# Side-chain requirements of a nanobody against the xilA carrier domain

The starting design is a 112-residue nanobody modelled against a largely helical face of its target, the carrier domain of the highly reducing polyketide synthase xilA from *Penicillium rubens*. All structures and binding effects described here are computed, not measured.

Target sequence: ETVTFVTDAIRTTVAGMLFIDPSVVKENHTVVDHGIDSLLAAEFRTWLNSSFGKNISMLKLMDARSSIGSIAQVIVEEA

Starting design: EVQLVESGGGLVQAGGSLRLSCVASGITLGDHPVAWYRQPPGNERDWVATILYDLALYADSVKGRFTVSRDNAKNTLYLQMNSLEPEDTATYYCWDSFYNIWGQGTLVTVSS

Structure prediction before any mutation:
Amino acid sequence: ETVTFVTDAIRTTVAGMLFIDPSVVKENHTVVDHGIDSLLAAEFRTWLNSSFGKNISMLKLMDARSSIGSIAQVIVEEA
Amino acid sequence: EVQLVESGGGLVQAGGSLRLSCVASGITLGDHPVAWYRQPPGNERDWVATILYDLALYADSVKGRFTVSRDNAKNTLYLQMNSLEPEDTATYYCWDSFYNIWGQGTLVTVSS
Repeated sequence: ETVTFVTDAIRTTVAGMLFIDPSVVKENHTVVDHGIDSLLAAEFRTWLNSSFGKNISMLKLMDARSSIGSIAQVIVEEA
Repeated sequence: EVQLVESGGGLVQAGGSLRLSCVASGITLGDHPVAWYRQPPGNERDWVATILYDLALYADSVKGRFTVSRDNAKNTLYLQMNSLEPEDTATYYCWDSFYNIWGQGTLVTVSS
């Protein structure tokens, strides 16, 4: 449920950046899969790192294996 | 309109305690990350703690000494600071991640 809280915060933010409903943001897909380009990805990275006190790199966020759920897991595990 | 107002700062002896408050208006805290930051004199703002629902995260430098909490009824975020040291001297800011807004800050001075 802690991972769920972080996942939902990420989904809401991504949805806001794309002007879509959070319910269509899928946790097993990457932010790129949802249509976030490199410009929006920089904004997302800033929000993510500022919100959780992390230093997740752009390379990590753009990696095909970095689903929204996997990012949330990293944040919770490093708590 | 959305507003964050910090309070509770002041002068305290090393080893002492303070509790900071961040009162929000125009939004309801609790369904997105809200954080405490601090800016030591002559330095950049540093992340201190974040709260999101039941999740509380802390910078290594404050872990075990500081506790972030929330009172939903008062729409207020708290930072309990124990075992204060001179290195904790800073202006402390509350930040809302959804609206990307900051409070005005509250100064904490820890004397030896």

Numbering is sequential along each chain, following no antibody scheme. In the binder's CDR2, L52 rests against target F5, V6, A9 and F52, Y53 against target F5, L55 against target T2, and L57 against target F52 and A79. Binder T50 hydrogen-bonds to the backbone of target S51. P33 in CDR1 meets target A9, W47, S51 and F52, while W95 in CDR3 covers target S50 and S51. From the framework, Y37 hydrogen-bonds to the backbone of target S50, and the binder's own W47 lies on target F52 and G53.

Each round mutates the current lead, and mutations carry forward only if predicted binding improves.

## Round 1: P33L/Y53F

The P33L/Y53F variant is dropped, as it is predicted to bind far worse than the starting design. It cannot be placed reliably on the target. Leucine may fit poorly where the compact proline meets target W47, S51 and F52, although position 53 also loses its hydroxyl beside target F5.

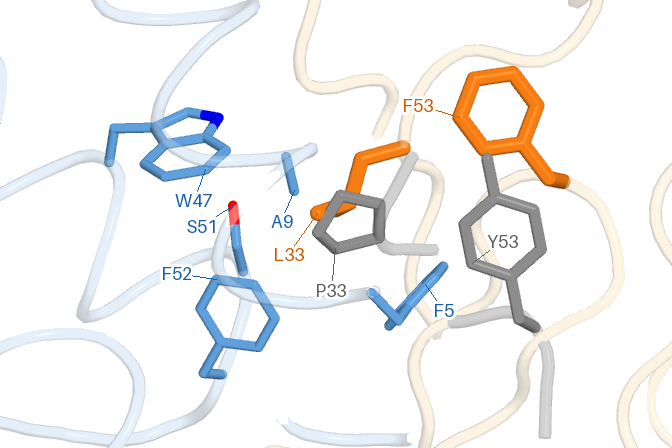
P33L/Y53F, with old side chains gray, new ones orange, and target F5, A9, W47, S51 and F52 blue. These views use one predicted model apiece and draw its polar contacts as dashes; the description keeps to bonds found in a majority of the models.

## Round 2: P33M/Y53V

The P33M/Y53V variant looks, in the model, like a much worse binder than the starting design. No dependable binding arrangement emerges. Methionine is flexible but, like leucine, lacks proline's backbone constraint, which CDR1 may need. Valine's shorter reach toward target F5 could also contribute.

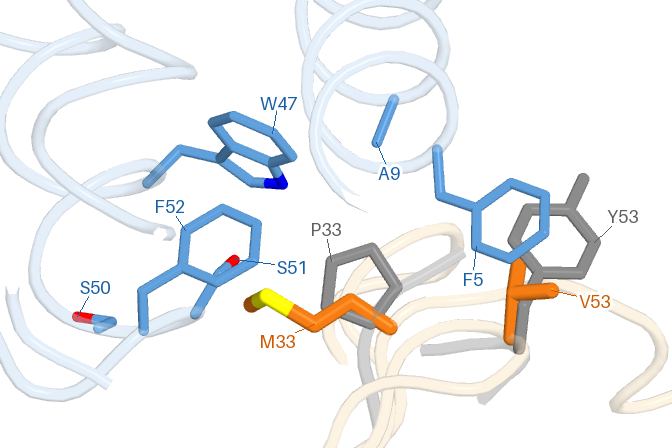
P33M/Y53V overlaid on the earlier pose, with target F5, A9, W47, S50, S51 and F52.

## Round 3: Y53E/A56K

Once Y53E/A56K is made, the predicted interaction is strengthened, and this variant becomes the current lead. Binder E53 lies against target F5 as tyrosine did, plausibly through its methylene groups. Neither alanine nor lysine at CDR2 position 56 makes lasting contact. These contacts do not explain the gain, and neither mutation can be credited alone.

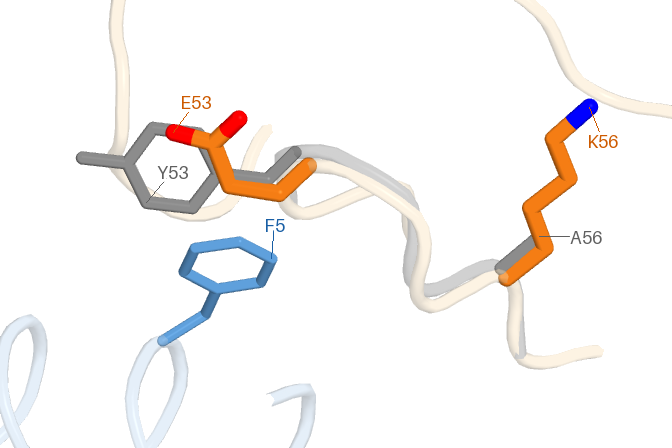
Y53E/A56K, shown with target F5.

## Round 4: L52G/L57T

L52G/L57T appears highly detrimental to predicted binding. In the current lead, both leucines touch target F52, with L52 extending to target F5 and V6 and L57 to target A79. The variant has no trustworthy placement, probably because glycine and threonine offer this hydrophobic patch much less nonpolar surface.

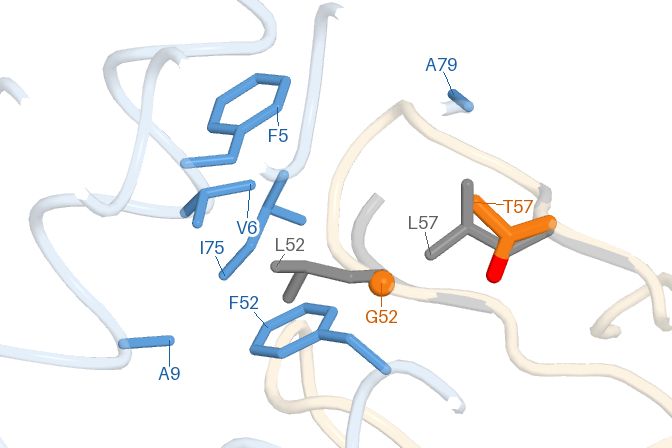
L52G/L57T overlaid on the earlier pose, with target F5, V6, A9, F52, I75 and A79.

## Round 5: E53V/L57D

Carrying E53V/L57D, the binder is expected to attach far less firmly. Its position on the target becomes uncertain. Aspartate would put a charge where leucine meets target F52 and A79, a likely desolvation cost, although replacing glutamate beside target F5 may also matter.

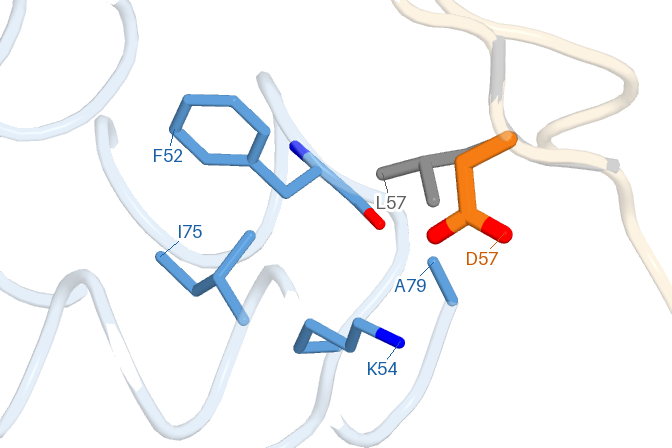
L57D overlaid on the earlier pose, with target F52, K54, I75 and A79.

## Round 6: E53V/S97I

The E53V/S97I variant is discarded, with much weaker computed binding. In the current lead, E53 contacts target F5, while S97 in CDR3 only grazes target W47 and S51. The variant yields no convincing complex. A branched isoleucine may crowd the serine's site, but its effect cannot be separated from that of E53V.

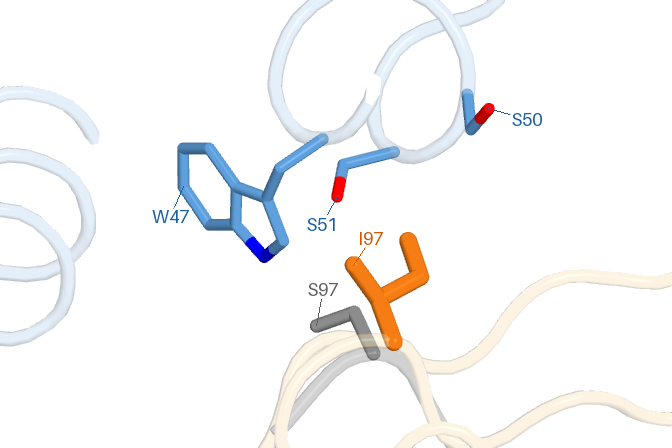
S97I overlaid on the earlier pose, with target W47, S50 and S51.

## Round 7: L55M/F98G

The L55M/F98G variant looks like a worse binder than the current lead in the prediction. Methionine keeps leucine's contact with target T2 and adds target V6 and F52, while glycine gives up F98's faint touch on target T12. Wider contact thus does not guarantee improvement. Methionine's flexibility, or a CDR3 loosened by glycine, may outweigh it.

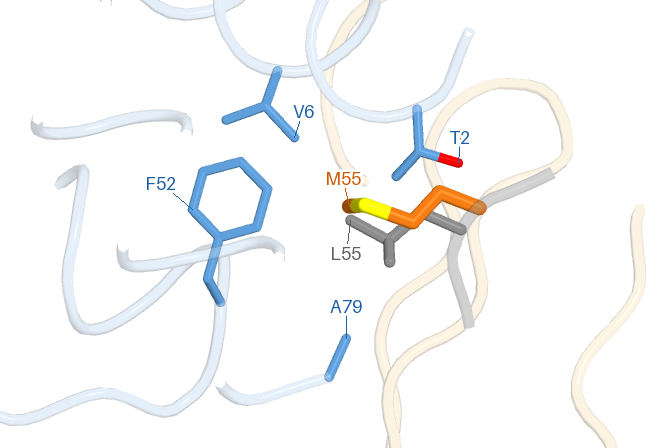
L55M, shown with target T2, V6, F52 and A79.

## Round 8: E53Y/W95N

Once E53Y/W95N is made, the modelled interaction is severely undermined. The restored tyrosine still meets target F5, and binder T50 gains contact with target F52, but asparagine loses tryptophan's hold on target S50 and S51. Removal of the broad indole ring is the likelier main cause, though the reversion at 53 may contribute.

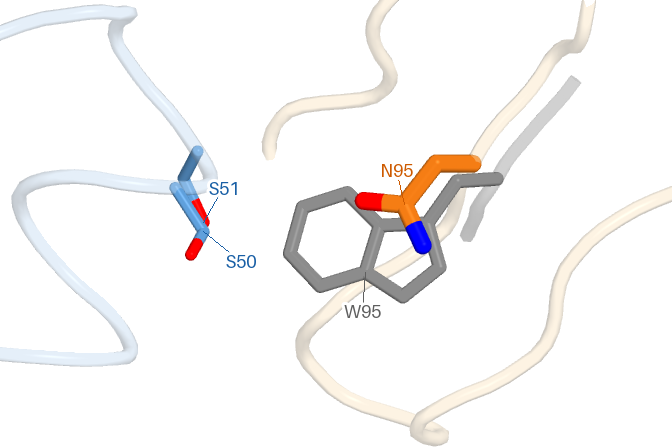
W95N, shown with target S50 and S51.

## Round 9: E53G/L57N

E53G/L57N appears very damaging to computed binding. The model finds no reliable fit. Glycine removes the side chain facing target F5, while asparagine brings a polar amide to target F52 and A79. Taken with L57D, this suggests that polarity at 57 is unwelcome even without charge.

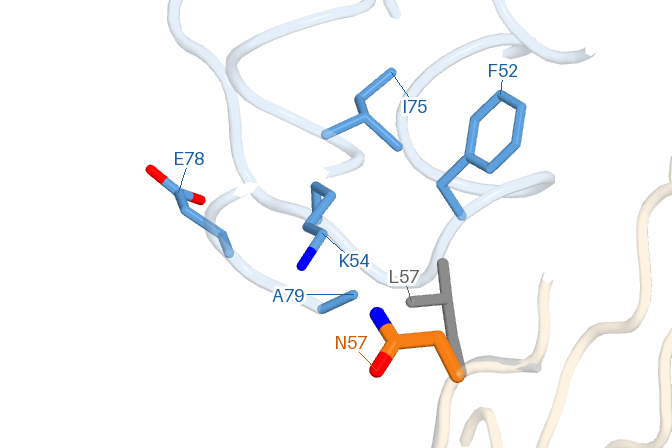
L57N overlaid on the earlier pose, with target F52, K54, I75, E78 and A79.

## Round 10: E53I/L57V

Carrying E53I/L57V, the binder is predicted to hold the target much less firmly. Isoleucine maintains contact with target F5, whereas valine keeps target A79 but no longer reaches target F52. Position 57 may therefore need leucine's length as well as its hydrophobicity, although the loss of charge at 53 is a competing explanation.

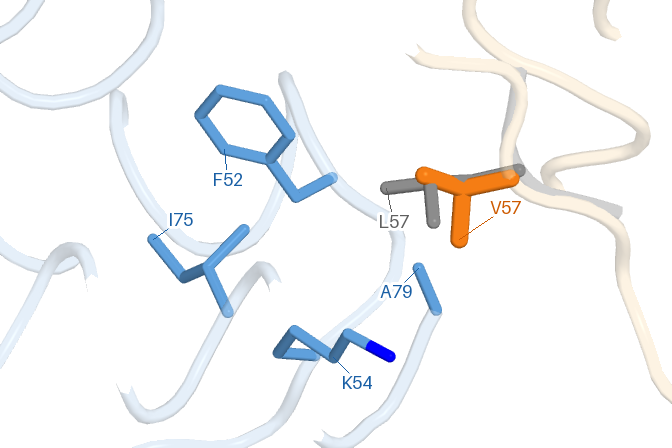
L57V, shown with target F52, K54, I75 and A79.

## Round 11: D31G/F98A

The D31G/F98A variant is predicted to bind better and becomes the current lead, retaining Y53E/A56K. In CDR1, G31 brushes target A9, whereas aspartate had no persistent contact. Alanine at 98 gives up the marginal contact with target T12.

Elsewhere, binder D54 gains packing against target F5, and binder L55 against target F52. Binder S97 now rests on target W47 and makes a backbone hydrogen bond to it. Smaller peripheral side chains may let the loops settle closer, though neither mutation is tested alone.

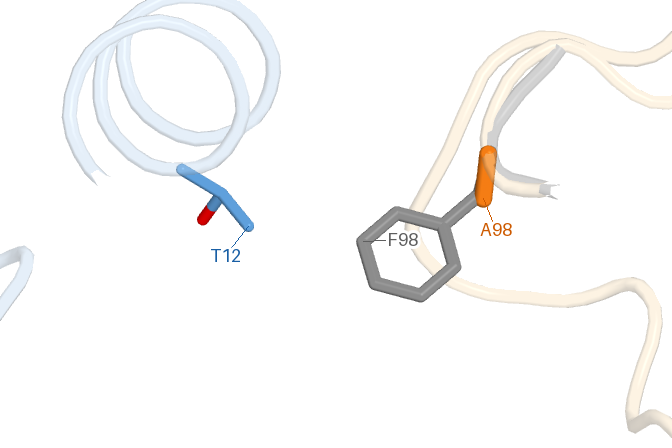
F98A, shown with target T12.

## Round 12: L55H/S97K

The L55H/S97K variant looks, by computation, like a far poorer binder than the current lead. Its orientation on the target is unresolved. Histidine puts a polar ring where leucine meets target T2 and F52, and lysine puts a long, charged chain where serine meets target W47. Either could disrupt the fit.

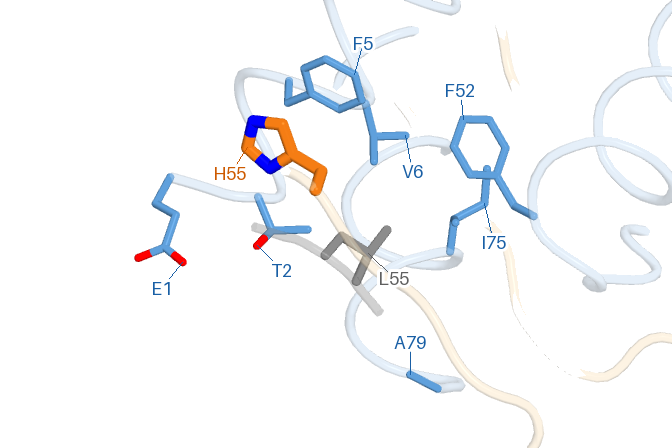
L55H, shown with target residues including T2, F5, V6 and F52.

## Round 13: E53G/A98F

Once E53G/A98F is made, the predicted interaction is weakened. Glycine only skims target F5, and the restored phenylalanine scarcely reaches target T12. Binder D54 loses its hydrogen bond to target T2 and its packing against target F5, while binder S97 loses its backbone hydrogen bond to target W47. The mutated positions may thus act partly by positioning their neighbours.

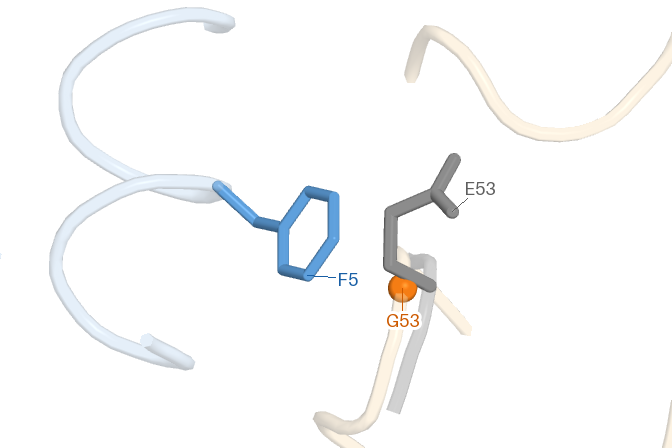
E53G, shown with target F5.

## Round 14: W95H/S97L

W95H/S97L appears strongly detrimental to modelled binding. No well-defined complex results. Histidine offers a smaller ring than tryptophan to target S50 and S51, and leucine may be too bulky for serine's place against target W47. Both readings agree with earlier rounds, but neither is isolated.

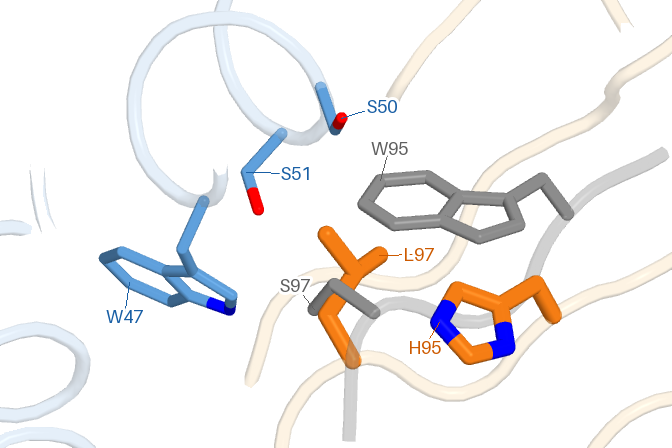
W95H/S97L, shown with target W47, S50 and S51.

## Round 15: E53G/L57G

Carrying E53G/L57G, the binder is expected to attach far more weakly. CDR2 loses side chains that meet target F5, F52 and A79, and the variant cannot be positioned with confidence. Because the same lead fares less badly with E53G/A98F, the loss of binder L57 probably accounts for the greater damage.

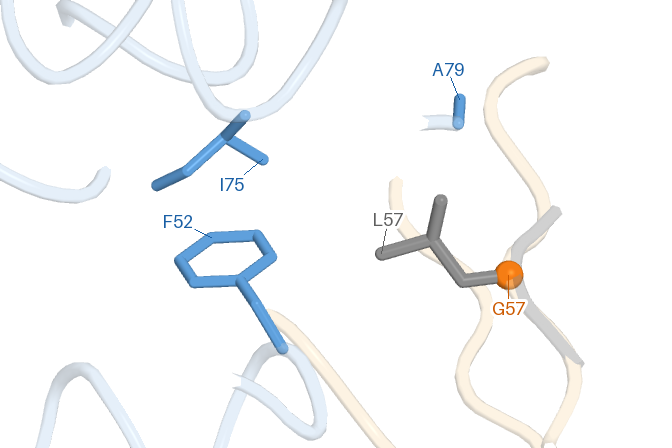
L57G overlaid on the earlier pose, with target F52, I75 and A79.

## Round 16: E53W/S97N

The E53W/S97N variant is rejected, its predicted binding being far worse. Its placement is again unreliable. Tryptophan adds considerable bulk beside target F5, and even asparagine's modest increase over serine may disturb the close approach to target W47.

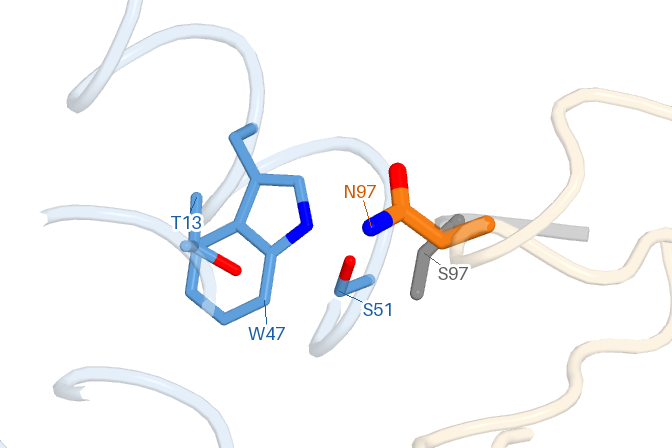
S97N, shown with target T13, W47 and S51.

## What the target asks of a binder

The best design is the lead from round 11, carrying D31G/Y53E/A56K/F98A. It is predicted to bind far better than the starting design, with a confidently modelled interface.

Final design: EVQLVESGGGLVQAGGSLRLSCVASGITLGGHPVAWYRQPPGNERDWVATILEDLKLYADSVKGRFTVSRDNAKNTLYLQMNSLEPEDTATYYCWDSAYNIWGQGTLVTVSS

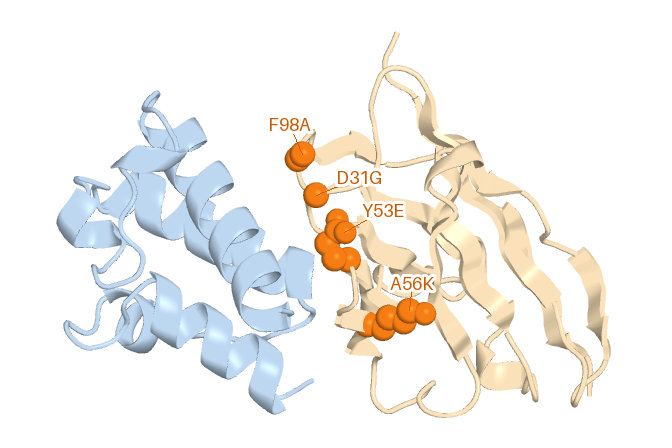
The final complex, with the target pale blue, the binder pale orange, and side chains that differ from the start as orange spheres.

The predictions favor leucines at binder positions 52, 55 and 57, surrounding target F52 and extending to target T2, F5, V6 and A79. They also favor keeping a compact proline at 33, a broad tryptophan at 95 over target S50 and S51, and a small serine at 97 against target W47. Binder Y37, T50 and D54 supply hydrogen bonds and binder W47 adds aromatic packing, though none of these is varied.

Around this core, the preferred combinations are glutamate at 53 with lysine at 56, and glycine at 31 with alanine at 98. Since all mutations come in pairs, individual preferences remain inferences. Within that limit, the predictions argue against shortening the CDR2 leucines or making them polar, replacing binder P33, shrinking binder W95, or enlarging binder S97.